How does an antibody grip a surface that mixes both charges with aromatic rings? This site, on an endonuclease domain-containing protein from Owenweeksia hongkongensis, is rich in lysines but also carries aspartates, so a charged side chain may meet attraction or repulsion within a short distance.

Target sequence: MPKTYSINGVQLKTNYLKLFYNPKLKQRARTFRKARNLPEVLFWVRVNKGQFYGLDFDRQKIVGNYIVDFYCKSLGLIVEIDGSSHLGREEEDAVREAWLSDQGCRIIRFTTVLILEHMDQVIEELEDFVLENYT

Starting antibody Fv: VH: EVKLEESGGGLVQPGGSMKLSCVASGFDLDDAVMNWVRQSPEKGLEWVAEIDNDGEESVTYYAESVKGRFTISSDKSKRSVYLQMNNLRAEDTGIYFCSLTDEDGEYWGQGTLVTVSS VL: QAVVTQESALTTSPGETVTLTCRSSTGAVLKTNGVNWVQEKPDHLFTGLIGGTDNRFPGVPARFSGSLIGDKAALTITGAQTDDEAIYFCALNTPTGIVFGGGTKLTVL

Co-folded model of the target and the binder:
């Protein structure tokens, strides 16, 4: 039986995507998962093991030719924590985002400040985003 | 050294069932993405199913020709991947390979023959 | 579903450069399709050569390279050897699954 999900009694519409998986990235993704990155750890601790309405979030997931901070397979949802400047890389970021969107992924972004200081707001924004886009 | 060994093939009547196994040695399936692919003279190589173990929950995908009849699964503790095949048809006849793609290579087993005939 | 087309057969000689191609019926092959190339030798001995269009796996001889040429994916063997006589398949990753080409039989004489 396919697993079903709901937030506050509202049933979610799943979005499983079969995505290209670049094996060259596998060791890099494993290395990133071992690294201590406080904002990622804090978000991870809050959502891992189905704590966010039974949804699973994978850290440092390979999606095509990219590694994303968090990926929810049942929603095709990417969560990114923005912690550094990308000056001079705007074109590369646009290509990445366009490809991910073209595959059917959705992306939500949180600042490191929001994660570190306002985690309850992060969770509320994630709830609102999922309800808005997956119902 | 990574090795994949398929087993469980044989002769089966149309409408029958069969379960294939694939044992991986020299590789941990913890985050592995594994596939079943079959080969026949009529259709060449045909992708059958995938199990994506990379993450908290494994997710499975199927070719349209087998969806609803075949189930891919894995047992990480036994380093094994399985293909349960139900309601078999003559067009399912072929050599079935499991495959594993890692940073260090793409590995295929030697295959196991499945013959669906009256 | 896409149909993937390869040359059915090619002949080359030791030391020559040969290029095998892989075309999709649905349009140009893009790097984002993540094209894989696999070698088959007797009896049903499959070896992955290239993943992700152009990433040669460690241990695969450097004479093998993957690329895009025009709207096709390509496998180039620079300085073919008699040991390269085999059938070569490409596989395209699509949203509905993996699609294999029919294979190219390479003869090295």
């Amino acid at each position: 039986m396919p697993k079903t999900y709901s937030i506050n009694g509202v049933q979610l519409k799943t979005n499983y995507l079969k995505l290209f998986y670049n094996p060259k990235l596998k060791q890099r993704a494993r290395t990133f998962r071992k690294a201590r990155n406080l904002p990622e750890v804090l978000f991870w601790v809050r959502v891992n093991k189905g704590q966010f309405y039974g949804l699973d979030f994978d850290r440092q997931k390979i999606v095509g030719n990219y590694i994303v901070d968090f990926y929810c397979k049942s929603l095709g949802l990417i969560v990114e924590i923005d912690g550094s400047s990308h000056l001079g890389r705007e074109e590369e970021d646009a290509v990445r985002e366009a490809w991910l969107s073209d595959q059917g992924c959705r992306i939500i972004r949180f600042t490191t400040v929001l994660i570190l200081e306002h985690m309850d707001q992060v969770i509320e924004e994630l709830e609102d985003f999922v309800l808005e886009n997956y119902t | 050294e990574v090795k994949l060994e398929e087993s469980g093939g044989g002769l089966v009547q149309p409408g029958g069932s069969m379960k294939l196994s694939c044992v991986a040695s020299g590789f941990d399936l913890d985050d592995a993405v594994m596939n079943w692919v079959r080969q026949s003279p009529e259709k060449g190589l045909e992708w059958v199913a995938e199990i994506d173990n990379d993450g908290e929950e494994s997710v499975t995908y199927y070719a349209e020709s087998v969806k609803g009849r075949f189930t891919i699964s894995s047992d990480k503790s036994k380093r094994s991947v399985y293909l349960q095949m139900n309601n078999l048809r003559a067009e399912d006849t072929g050599i079935y390979f499991c495959s594993l793609t890692d940073e260090d290579g793409e590995y295929w087993g030697q295959g196991t023959l499945v013959t669906v005939s009256s | 579903q896409a149909v993937v087309t390869q040359e059915s057969a090619l002949t080359t000689s030791p030391g020559e450069t040969v290029t095998l191609t892989c075309r999709s019926s649905t349009g140009a092959v893009l790097k984002t399709n993540g094209v894989n190339w696999v070698q088959e030798k007797p009896d049903h001995l499959f070896t992955g050569l290239i993943g992700g269009t152009d990433n040669r796996f460690p241990g695969v001889p450097a004479r093998f390279s993957g690329s895009l040429i025009g709207d096709k994916a390509a496998l180039t063997i620079t300085g073919a050897q008699t040991d390269d006589e085999a059938i070569y398949f490409c596989a395209l990753n699509t949203p509905t699954g993996i699609v294999f080409g029919g294979g190219t039989k390479l003869t090295v004489l």

All structures here, and all verdicts on whether a mutation strengthens, weakens or maintains binding, come from computation rather than measurement. Residues are numbered sequentially along each chain, not by an antibody scheme.

## Step 1: Four bulkier side chains

What follows from heavy-chain Asp31Tyr + Asp102Tyr with light-chain Gly34Met + Gly52Val? The variant ranks far lower than the start, which remains the working design. Both aspartates form salt bridges to target Lys26, and Asp31 also to target Arg30, while the glycines graze target Phe20. Lost charge pairing or crowding could be responsible, but the variant cannot be placed reliably on the target.

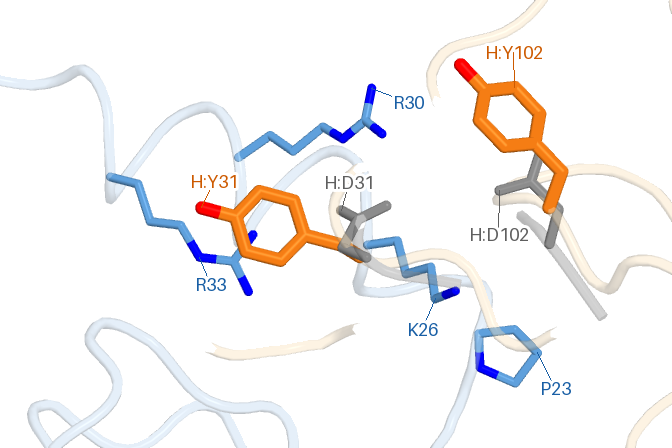
Heavy-chain Asp31Tyr + Asp102Tyr near target Lys26 and Arg30, with old side chains gray, new ones orange and target residues blue. In every panel, a dashed line is a polar contact in that particular model; some don't hold up in repeat predictions, and the text doesn't count them.

## Step 2: CDR-H2 and CDR-L3

How does heavy-chain Glu56Asn fare with light-chain Pro95Glu + Gly97Glu + Ile98Tyr? It is predicted to bind much more weakly and is dropped. Heavy-chain Glu56 lies against target Asp56, and the three light-chain residues only brush target Lys18. Without a trustworthy model of the new complex, no single mutation can be blamed.

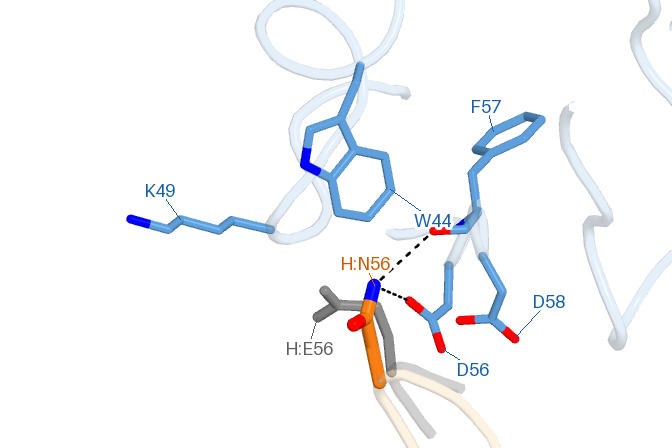
Heavy-chain Glu56Asn beside target Asp56 and Asp58.

## Step 3: A glycine in CDR-L2

What does light-chain Gly52Arg do alone? It is expected to hurt badly and is not kept. The glycine makes only marginal contact with target Phe20. There may be no room for a large side chain, although the arginine's placement is uncertain.

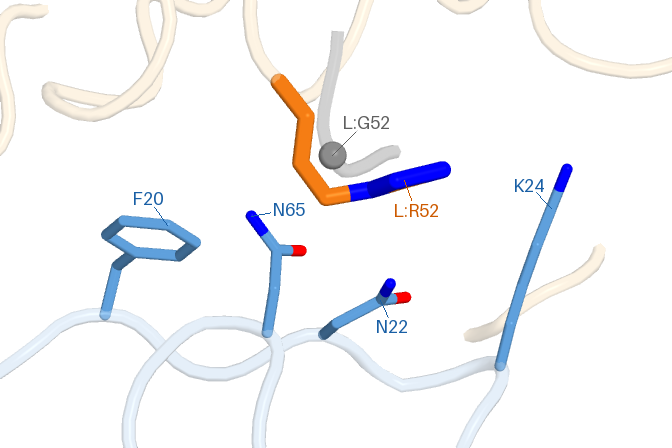
Light-chain Gly52Arg near target Phe20, Asn22 and Lys24.

## Step 4: Glutamate to serine

And heavy-chain Glu56Ser? It ranks higher and becomes the working design. Glutamate holds its negative charge close to target Asp56. Serine removes that charge, keeps the backbone hydrogen bond to target Asp58 and adds another hydrogen bond to it, so relief of repulsion and better bonding probably both contribute. Nearby, heavy-chain Asp52 moves its salt bridge from target Lys61 to Lys73, and heavy-chain Glu57 gains a hydrogen bond to target Tyr16.

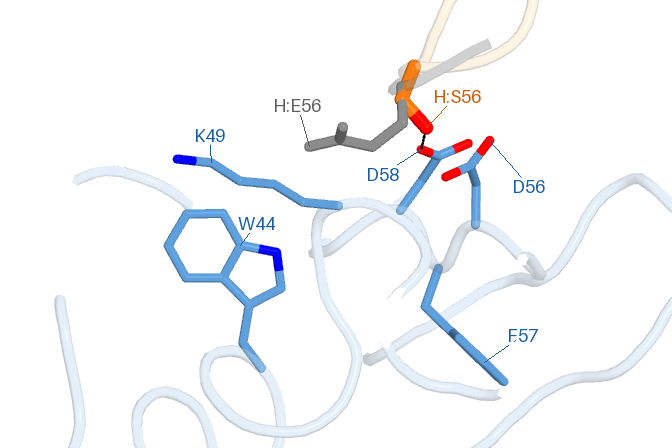
Heavy-chain Glu56Ser with target Asp56 and Asp58.

## Step 5: Four loops at once

Where does heavy-chain Asp31Asn + Glu103His with light-chain Asn33Phe + Thr94Gln lead? The set is predicted to be strongly deleterious and is discarded. Both acids pair with target Arg30, and Asp31 also with target Lys26, whereas the light-chain residues scarcely reach the target. Neutralizing the acids is a plausible cause, but no dependable structure emerges.

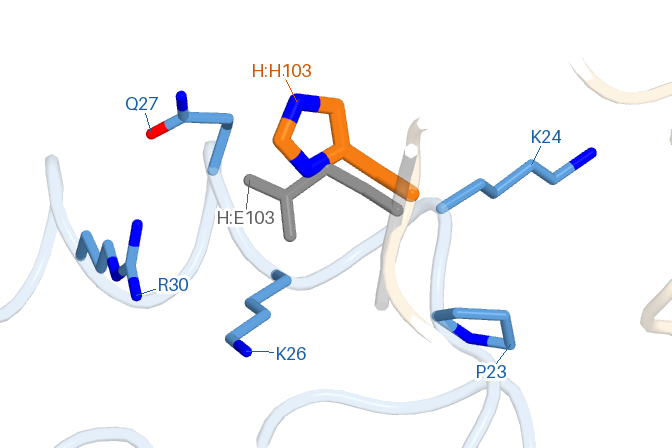
Heavy-chain Glu103His near target Lys26, Gln27 and Arg30.

## Step 6: Aspartate to glycine

What is the effect of heavy-chain Asp54Gly? It ranks far worse, so the aspartate stays. That side chain rests against target Tyr21 and Lys61 and forms a salt bridge with the lysine. Glycine cannot replace it and may also loosen the loop, though the resulting binding mode is unresolved.

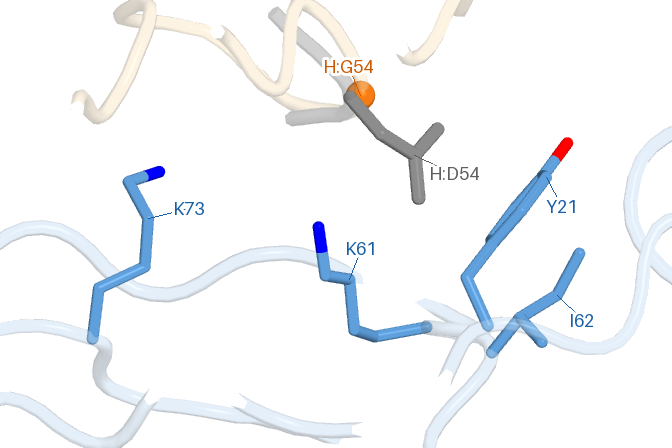
Heavy-chain Asp54Gly among target Tyr21, Lys61 and Lys73.

## Step 7: One acid out, another in

How about heavy-chain Asp31Gly with light-chain Ile98Glu? Predicted binding is much weaker, and neither is retained. Glycine gives up the salt bridges to target Lys26 and Arg30, while the glutamate, like isoleucine, merely skims target Lys18. The lost bridges are the likelier cause, although the pair does not isolate them.

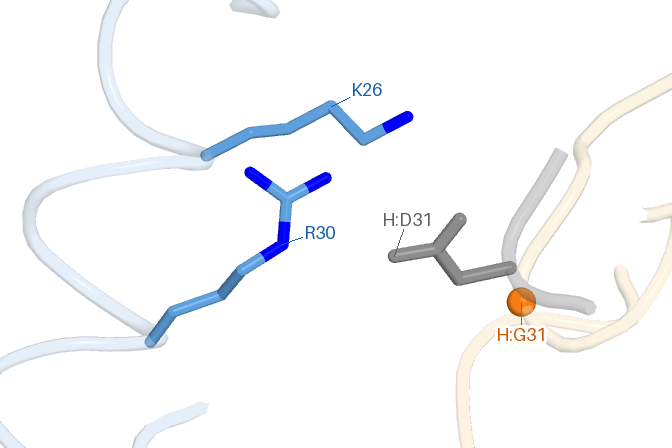
Heavy-chain Asp31Gly opposite target Lys26 and Arg30.

## Step 8: Leucines, a tyrosine and a longer acid

What comes of heavy-chain Asp31Glu + Ser56Leu + Glu57Tyr with light-chain Asn93Leu? The combination ranks far below the working design and is set aside. Leucine cannot reproduce the serine side chain's hydrogen bond to target Asp58, and the other mutations alter residues facing target Lys26, Arg30, Tyr16 and Phe20. The new complex is too uncertain to separate these effects.

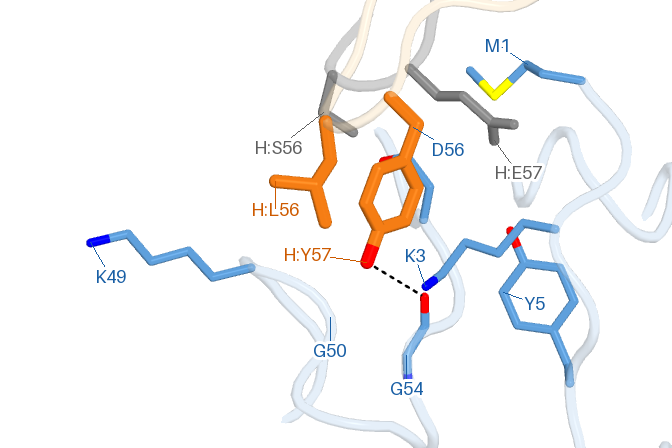
Heavy-chain Ser56Leu + Glu57Tyr near target Tyr5, Lys49 and Asp56.

## Step 9: Two light-chain charges

Does light-chain Asn55Asp + Pro95Arg help or hurt? The pair is expected to help and joins the working design. Aspartate turns a hydrogen bond with target Lys24 into a salt bridge. Where proline hardly meets target Lys18, arginine reaches the backbone of target Asp102 with a hydrogen bond and lies against target Gln103. Either or both could supply the gain.

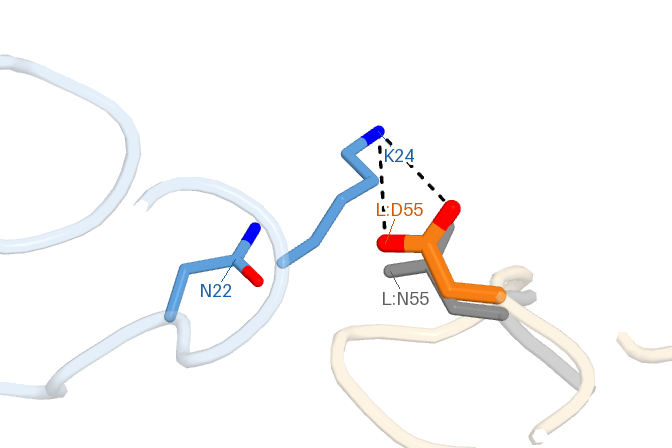
Light-chain Asn55Asp beside target Asn22 and Lys24.

## Step 10: An amide and an acid

What happens with heavy-chain Asp52Asn and light-chain Gly97Asp? They are predicted to be highly deleterious and are left out. Asparagine loses the salt bridge and backbone hydrogen bond to target Lys73, and heavy-chain Asp54 loses its bridge to target Lys61. The new light-chain acid only grazes target Lys18, apparently offering no compensation.

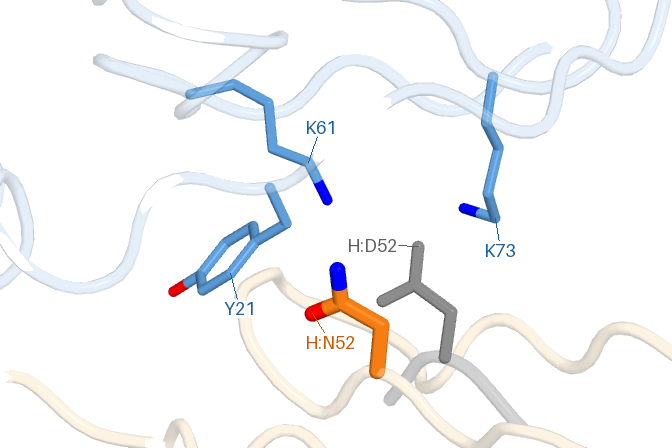
Heavy-chain Asp52Asn with target Tyr21, Lys61 and Lys73.

## Step 11: Exchanging polar residues

How does heavy-chain Ser56Asn with light-chain Asn93Ser compare? The exchange is predicted to be about neutral, and the working design stands. The new asparagine hydrogen-bonds to target Asp56 and keeps the backbone bond to target Asp58, while the new serine still contacts target Phe20. Heavy-chain Asp52 takes over the bridge to target Lys61 from heavy-chain Asp54, so gains and losses may cancel.

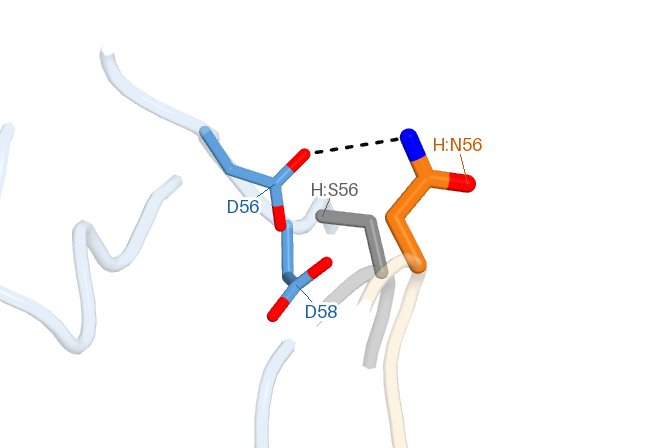
Heavy-chain Ser56Asn next to target Asp56 and Asp58.

## Step 12: CDR-H2 and CDR-H3

What about heavy-chain Asn53Leu + Glu57Leu + Ser58Thr + Thr101Asp? This variant is predicted to bind more tightly, and all four carry forward. Leu57 gives up contact with target Tyr16 but sits against target Asp56 without glutamate's like charge, a plausible source of the gain. Heavy-chain positions 53 and 58 make no consistent contact, and Asp101 only brushes target Pro23 and Lys26. Elsewhere, heavy-chain Asp54 gains a hydrogen bond to target Tyr21, and heavy-chain Glu103 trades its bridge to target Arg30 for a bond to the backbone of target Gln27. No one mutation can be credited.

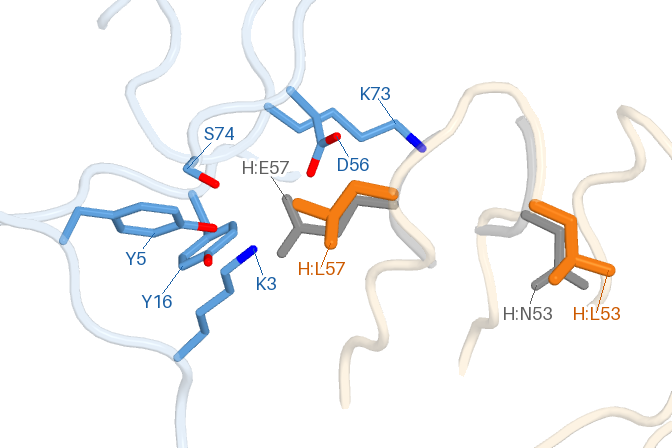
Heavy-chain Asn53Leu + Glu57Leu with target Tyr16, Asp56 and Lys73.

## Step 13: All three heavy-chain loops

How does heavy-chain Val33Pro + Ser56Ala + Val59Arg + Asp102Leu rank? Much lower, leaving the working design unchanged. Proline and arginine preserve the valines' packing against target Tyr21, Tyr16 and Lys73. However, alanine loses the side-chain hydrogen bond to target Asp58, and leucine loses the salt bridge to target Lys26. These polar losses may explain the drop.

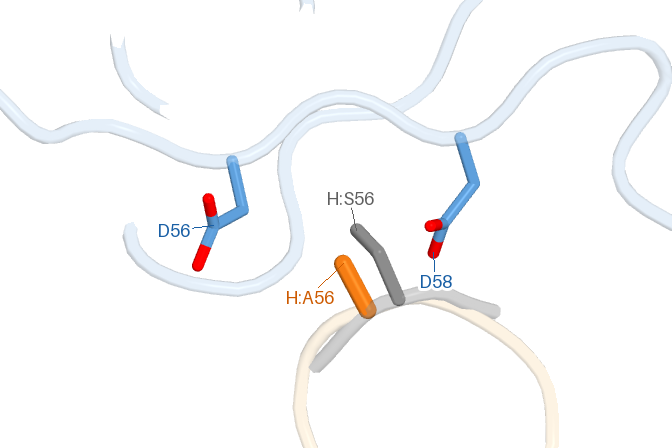
Heavy-chain Ser56Ala facing target Asp56 and Asp58.

## Step 14: Two CDR-H2 aspartates

What does heavy-chain Asp52Arg + Asp54Glu bring? Binding is expected to weaken greatly, and the pair is rejected. The aspartates bridge to target Lys73 and Lys61, respectively. Arginine probably repels these lysines, and glutamate may be too long, but there is no reliable geometry to confirm either idea.

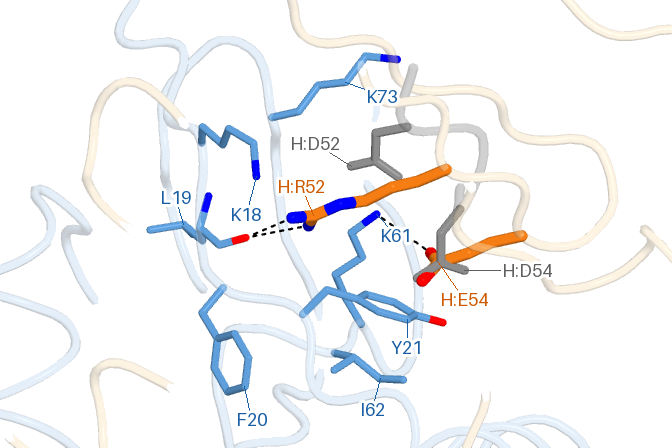
Heavy-chain Asp52Arg + Asp54Glu near target Tyr21, Lys61 and Lys73.

## What the predictions favor

The best design combines steps 4, 9 and 12. It ranks far above the start, with a confidently predicted interface.

Final sequence: VH: EVKLEESGGGLVQPGGSMKLSCVASGFDLDDAVMNWVRQSPEKGLEWVAEIDLDGSLTVTYYAESVKGRFTISSDKSKRSVYLQMNNLRAEDTGIYFCSLDDEDGEYWGQGTLVTVSS VL: QAVVTQESALTTSPGETVTLTCRSSTGAVLKTNGVNWVQEKPDHLFTGLIGGTDDRFPGVPARFSGSLIGDKAALTITGAQTDDEAIYFCALNTRTGIVFGGGTKLTVL

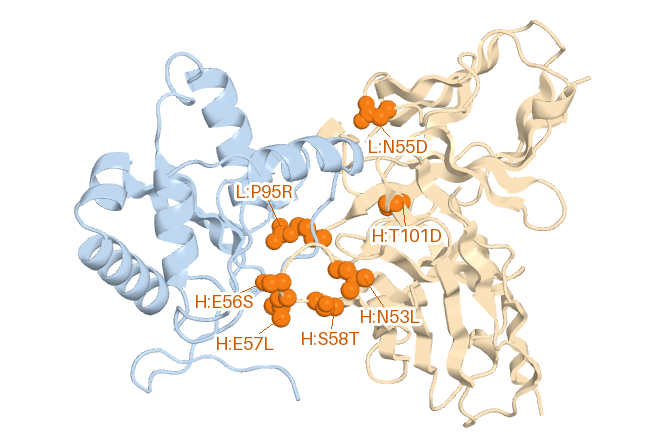
The whole final complex, with the target pale blue, the binder pale orange and side chains that differ from the start as orange spheres.

The predictions favor acids facing the target's basic residues: heavy-chain Asp31 and Asp102 at Lys26, Asp31 also at Arg30, heavy-chain Asp52 and Asp54 at Lys73 and Lys61, and light-chain Asp55 at Lys24. Of these, only Asp54 is tested alone. Heavy-chain Trp47, Glu50 and Tyr61 surround target Lys18 but are never varied.

Beside target Asp56 and Asp58, they favor uncharged residues: serine or perhaps asparagine at heavy-chain 56, and leucine at heavy-chain 57. Modest side chains at heavy-chain 33 and 59 and light-chain 32 and 93 cover the target's aromatic rings, while light-chain Arg95 extends the interface to target Asp102 and Gln103.

They argue against stripping away the salt-bridging aspartates, placing acids next to target Asp56, and putting a bulky residue at light-chain Gly52.